Our target is the HTH HARE-type domain of the probable DNA-directed RNA polymerase subunit delta from Halalkalibacterium halodurans: LSMVEVAYLVMKETKEPFNYQDLLKKVAELKGMSEEQMLDRIGYLYTDLNIDGRFVTLGDNRWGLRSW

Our starting binder is a nanobody of 125 residues: DVQLVESGGGLVQPGGSLRLSCAASGFTLSKYITGWFRQAPGKEREFIGAIFDNSGSTYYADSEQGRFTISRDNSKNTLYLQMNSLRPEDTAVYYCAKAKGVDGPFYKSDAYVYWGQGTLVTVSS

This is the structural model for those sequences.
Amino acid sequence: LSMVEVAYLVMKETKEPFNYQDLLKKVAELKGMSEEQMLDRIGYLYTDLNIDGRFVTLGDNRWGLRSW
Amino acid sequence: DVQLVESGGGLVQPGGSLRLSCAASGFTLSKYITGWFRQAPGKEREFIGAIFDNSGSTYYADSEQGRFTISRDNSKNTLYLQMNSLRPEDTAVYYCAKAKGVDGPFYKSDAYVYWGQGTLVTVSS
């Protein structure tokens, strides 16, 4: 699964907002990524969240799902 | 022309707080990724954290352990770094920088294209 798909599943399961850094770290943990792999991809997940239609910013460094 | 000008550095006691400013011109801060770095004498530049475009999303290096907060005032086109619980090892020149693009390892200085001149923070009793 891609990082953005894992992020979607995490947010569907928890049903709570995430700040970006916590979401990235959770996704990396679930995908078994090393710290270096996660750090190299900081921008990739952020870009995917912005272009994916399922995610919205809630302000104050928080992300949520549009369906909420 | 793109310019970044850091200010607010100075001498502070251990345990103290300091807020640095980064006045940007030639671009709109909220449209780009910007970050803070520092460089202690004899060391390489160290990533502190970045703030993403208009969403206000941030990413911080684990090394500062929650002591530093990045914020932005879009009406003044100014980036801030709030530093709390300062320690002598935080002594360094602090830089703000504008990222090259929207993708990249933003913890690395090579991801950034425009840099300020730096502001010196000295933490000493």

We number both chains sequentially, without an antibody scheme. Every complex here is a computed model, and every binding outcome is a prediction drawn from such models.

The site is mostly helical. From the binder's CDR2, F52 rests against target Y20, I42 and Y46, while binder Y59 covers target Q21, L24, L39 and I42. CDR3 lies along the target helix at L39, D40, G43 and Y44, and framework D62 forms a salt bridge with target K25.

## Round 1: S55A and V102P

We begin with S55A in CDR2 and V102P in CDR3, and the predicted effect is positive. Position 55 trades a hydrogen bond to target Y46 for packing against target T57, which suits a methyl group. Proline, like valine, only grazes target G43, but may stiffen the loop. We keep both without knowing which deserves the credit.

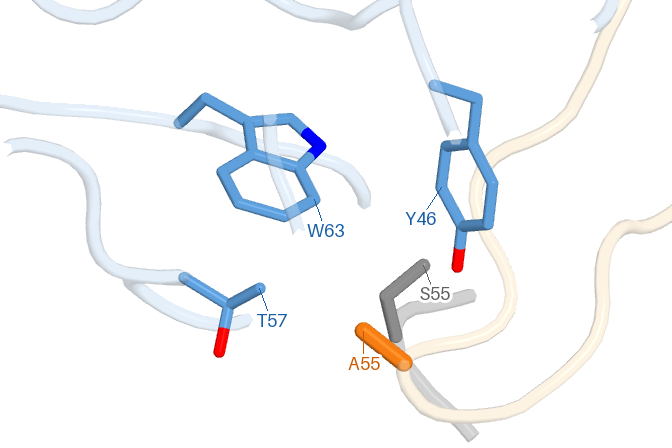
S55A with target Y46, T57 and W63, showing the old side chain in gray, the new in orange and the target's residues in blue. Dashes in these pictures mark polar contacts in a single prediction; the discussion ignores those that don't recur across predictions.

## Round 2: T58N and P102H

Combining T58N in CDR2 with P102H probably ranks lower, so we keep neither. Asparagine retains the backbone hydrogen bond with target N61 but loses threonine's other bond to it, and histidine merely brushes target G43 and T47. Any cost could come from either substitution.

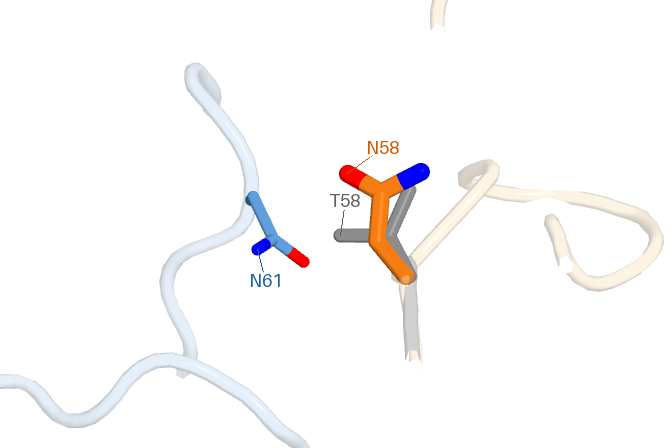
T58N beside target N61.

## Round 3: F106K

F106K, in CDR3, is predicted to be harmful. Phenylalanine lies against target I42 and G43, whereas lysine reaches only I42, and binder F52 loses its own contact with that isoleucine. A charge may be unwelcome on this nonpolar patch.

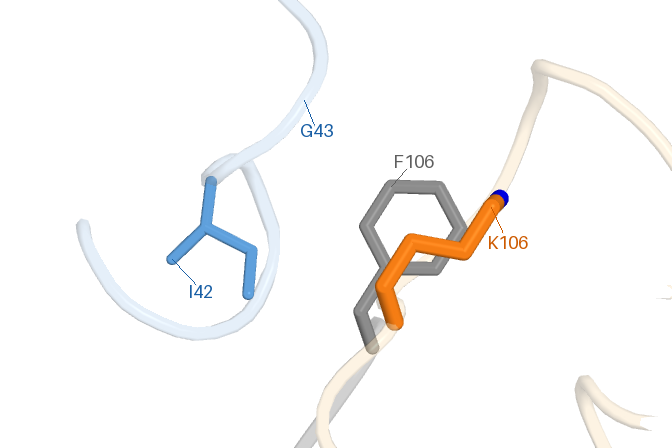
F106K with target I42 and G43.

## Round 4: F106L

At the same position, F106L is predicted to be helpful and joins the best design so far. Leucine also contacts just target I42, and binder D103 gains a backbone hydrogen bond with target Y44. Since lysine and leucine touch the same residue, the difference may lie in leucine's compact, hydrophobic side chain.

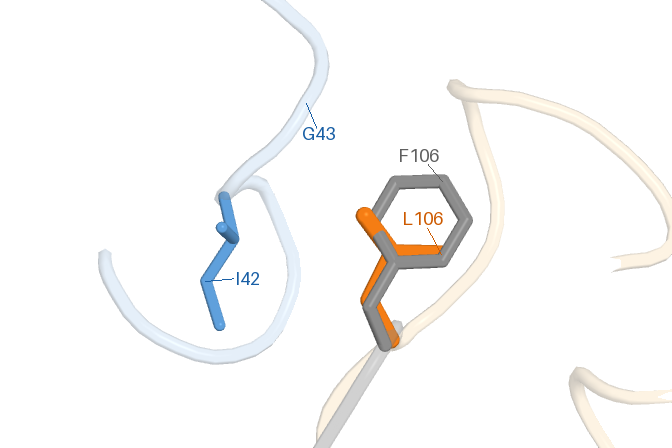
F106L with target I42 and G43.

## Round 5: G104K

G104K, also in CDR3, ranks higher, and we carry it forward. Lysine, like glycine, hardly reaches target D40, but neighboring binder P105 now settles against that aspartate, while the backbone bond from binder D103 to target Y44 disappears. A positive charge near an acid may help, as may a less flexible backbone.

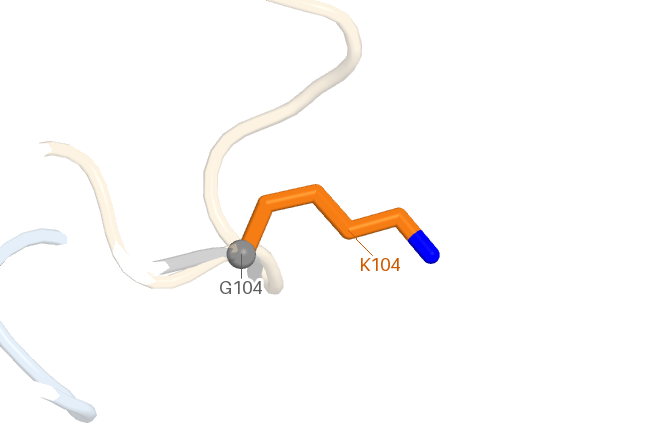
G104K, with no target residue near enough to draw.

## Round 6: S57T and P105R

Together, S57T in CDR2 and P105R in CDR3 have a negative predicted effect. Threonine preserves serine's packing with target Y20 and Y46 and its hydrogen bond to W63, and arginine still meets target D40. Elsewhere, CDR2 gains bonds to target Y46, but binder F52 loses target Y20 and G43, and binder L106 loses target I42. That lost packing may be the cost, though we cannot assign it to either substitution.

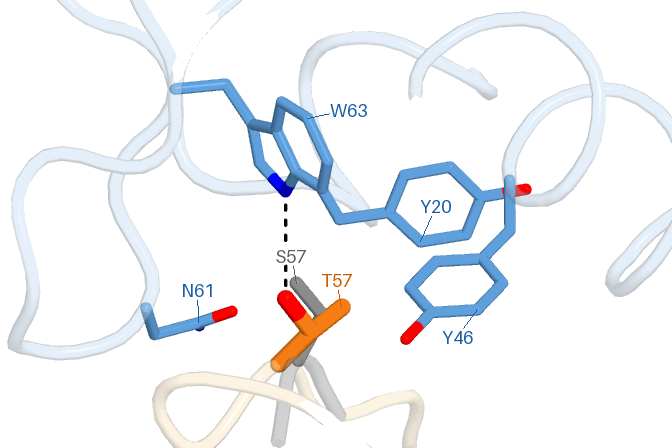
Binder S57T among target Y20, Y46, N61 and W63.

## Round 7: P102G

P102G ranks far lower. In the best design so far, proline sits against target G43; with glycine, the binder cannot be placed reliably. Exchanging the most constrained residue for the most flexible may leave CDR3 too loose.

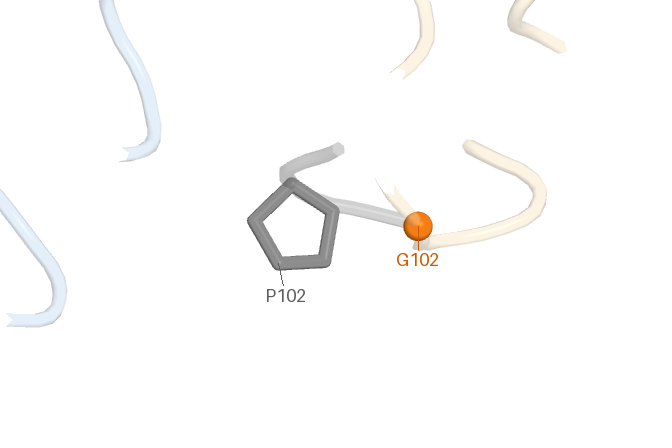
P102G, with the old binder laid onto the new pose and no target residue close enough to show.

## Round 8: S57Y and K108R

Pairing S57Y with K108R in CDR3 is predicted to be very harmful. No trustworthy complex emerges, so we reason from the old contacts. Serine fits among target Y20, Y46 and W63, while lysine only skims target D40. Crowding by the bulky tyrosine is plausible, but we cannot exclude the arginine.

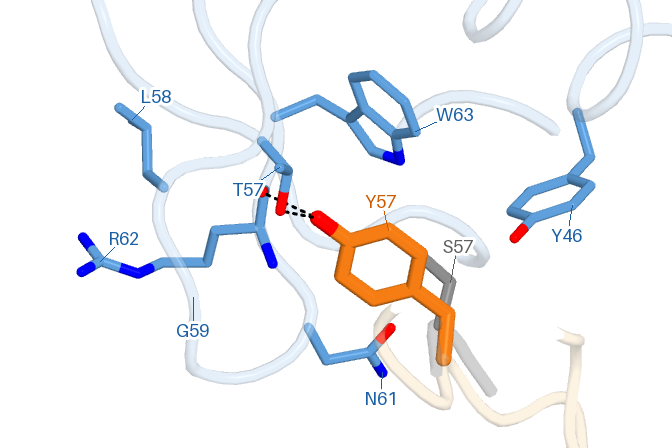
Binder S57Y with target Y46, T57, L58, G59, N61, R62 and W63.

## Round 9: Y59T

For Y59T, in CDR2, the predicted effect is strongly negative. Tyrosine spans target Q21, L24, L39 and I42, and threonine is presumably too short to cover this largely hydrophobic surface. The new arrangement is too uncertain to tell us more.

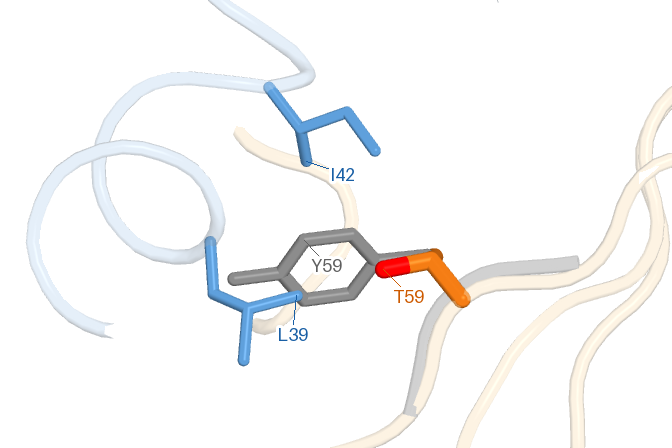
Y59T with target L39 and I42, the old binder overlaid on the new pose.

## Round 10: K104T

Back in CDR3, K104T ranks lower. Both side chains make only glancing contact with target D40, but binder P105 and Y107 now lose their packing against it. New hydrogen bonds from CDR2 to target Y46 and N50 apparently do not compensate. Lysine may help hold its loop near the aspartate.

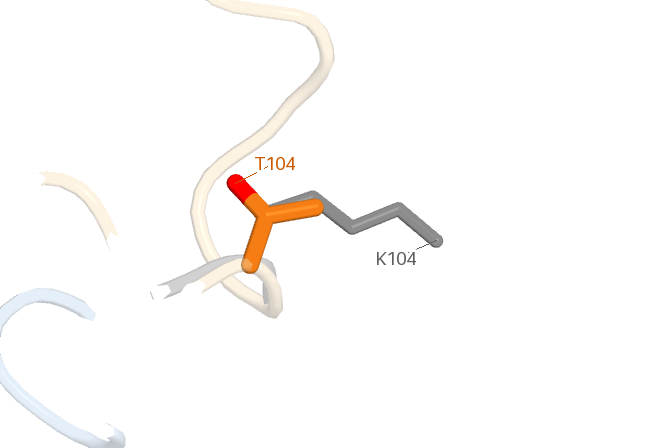
K104T, with no target residue within drawing distance.

## Round 11: F52V and Y107I

With F52V in CDR2 and Y107I in CDR3, the design ranks far lower. Phenylalanine contacts target Y20, I42, G43 and Y46, and tyrosine lies against target L39 and D40, hydrogen bonding to the latter. The smaller replacements yield no dependable complex, and either missing ring could be responsible.

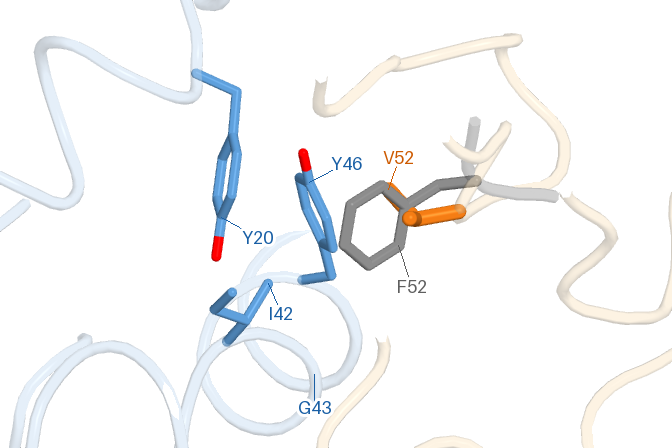
F52V with target Y20, I42, G43 and Y46.

## Round 12: D53L

D53L, in CDR2, is predicted to be harmless, with no clear gain, so aspartate stays. Leucine keeps the backbone hydrogen bond with target Y46 and adds packing there, and its neighbors gain bonds to target N50 and Y46. However, binder T58 releases target N61, and binder Y59 loses target L39. The changes seem to cancel.

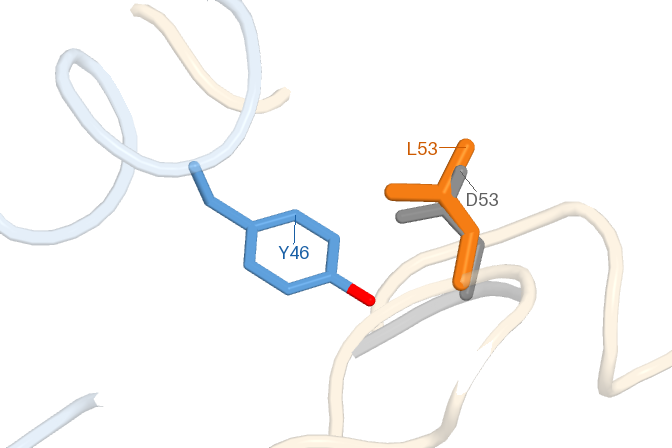
D53L beside target Y46.

## Round 13: Y107E

Y107E is predicted to be very harmful. We remove the ring that lies on target L39 and D40, and get no reliable placement of the binder. Besides sacrificing that packing, glutamate likely repels the aspartate with which tyrosine forms a hydrogen bond.

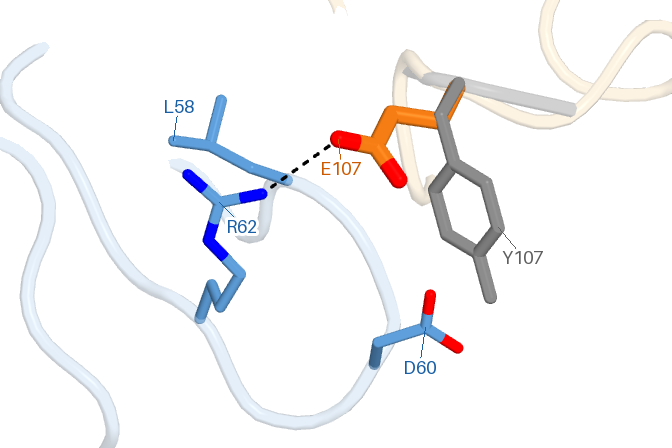
Y107E with target L58, D60 and R62, the old binder superimposed on the new pose.

## Round 14: Y59F

Y59F ranks about the same, and we retain tyrosine. Phenylalanine covers the same target residues, Q21, L24, L39 and I42. Set beside Y59T, this suggests that the ring matters and its hydroxyl is dispensable.

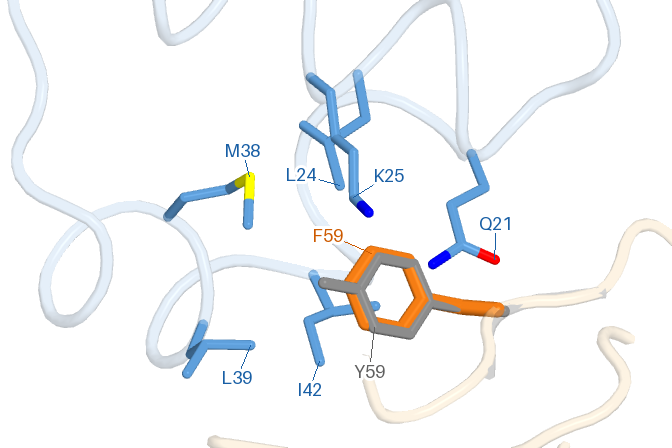
Y59F among target Q21, L24, K25, M38, L39 and I42.

## Round 15: P105H

The predicted effect of P105H is strongly negative. Histidine still touches target D40, and backbone hydrogen bonds appear elsewhere with target Y44 and Y46. Yet binder Y59, L106 and Y107 lose packing with target L39, I42 and D40, respectively. Proline may set a loop shape on which those contacts depend.

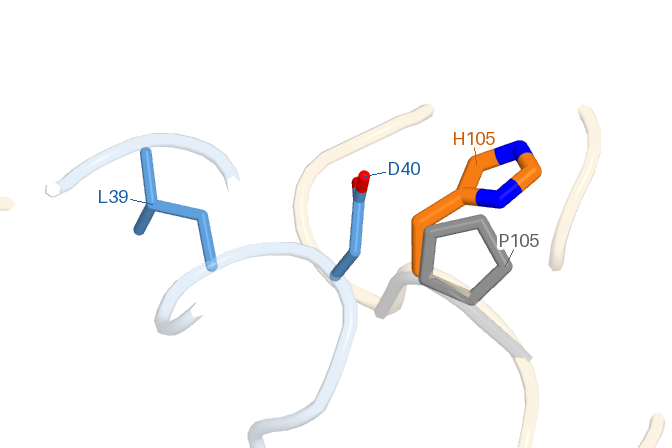
P105H with target L39 and D40.

## Round 16: F52Y

F52Y ranks far lower than the best design so far. The binder adopts a different pose, in which the ring keeps target I42 and G43 but loses Y20 and Y46. There may be no room, or no polar partner, for an added hydroxyl.

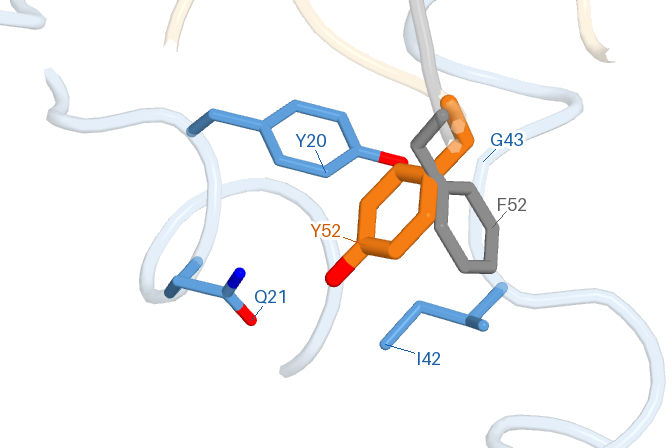
F52Y with target Y20, Q21, I42 and G43, the old binder laid onto the new pose.

## Round 17: A55W

A55W is predicted to be harmful. Tryptophan keeps alanine's contact with target T57 and adds packing with target W63, a hydrogen bond to N50 and a backbone bond with Y46. Meanwhile, binder P105 loses target D40. With so much gained locally, the contacts do not readily explain the result.

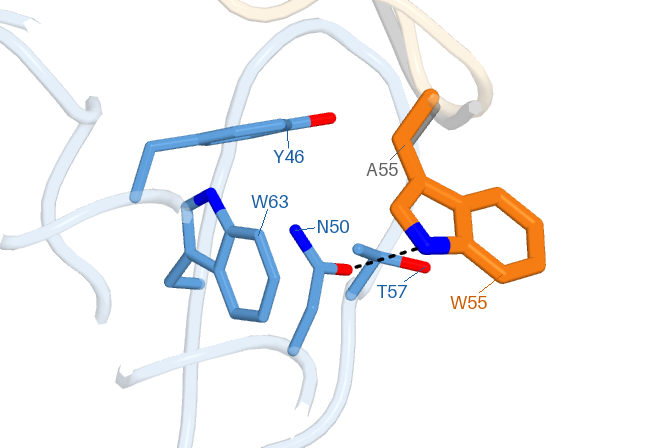
A55W with target Y46, N50, T57 and W63.

## What this target wants

The best design overall carries S55A, V102P, G104K and F106L, and ranks far higher than the start, with a confidently predicted interface.

Here is its sequence: DVQLVESGGGLVQPGGSLRLSCAASGFTLSKYITGWFRQAPGKEREFIGAIFDNAGSTYYADSEQGRFTISRDNSKNTLYLQMNSLRPEDTAVYYCAKAKGPDKPLYKSDAYVYWGQGTLVTVSS

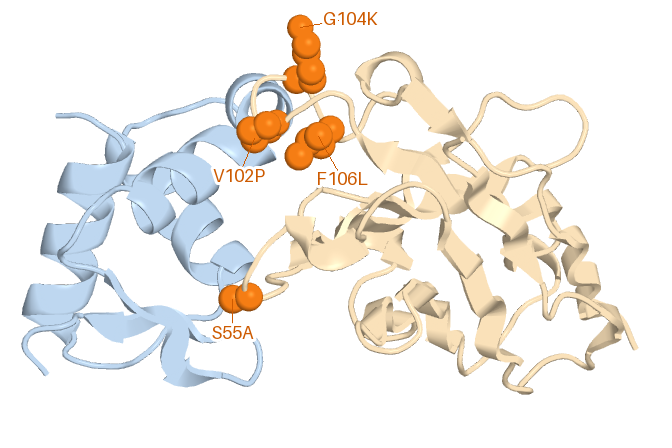
The whole final complex, with the target in pale blue, the binder in pale orange and the side chains that differ from the start as orange spheres.

The predictions favor an interface carried by aromatic binder residues: phenylalanine at 52 against target Y20, I42, G43 and Y46, tyrosine or phenylalanine at 59 over the patch around target L24, and tyrosine at 107 against target L39 and D40. Binder T58 adds hydrogen bonds to target N61.

In CDR3, they favor prolines at 102 and 105, probably for loop shape, lysine at 104 near target D40, and leucine at 106 on target I42. In CDR2, they lean toward small residues, alanine at 55 and serine at 57, though much of that evidence comes from paired substitutions.

On the binder, they argue against shrinking the ring at 59 to threonine, adding a hydroxyl at 52, replacing either proline, or placing lysine at 106 or glutamate at 107. Extra contacts from larger hydrophobic residues at 53 or 55 bring no predicted benefit, so we should judge each substitution by what happens across the whole interface.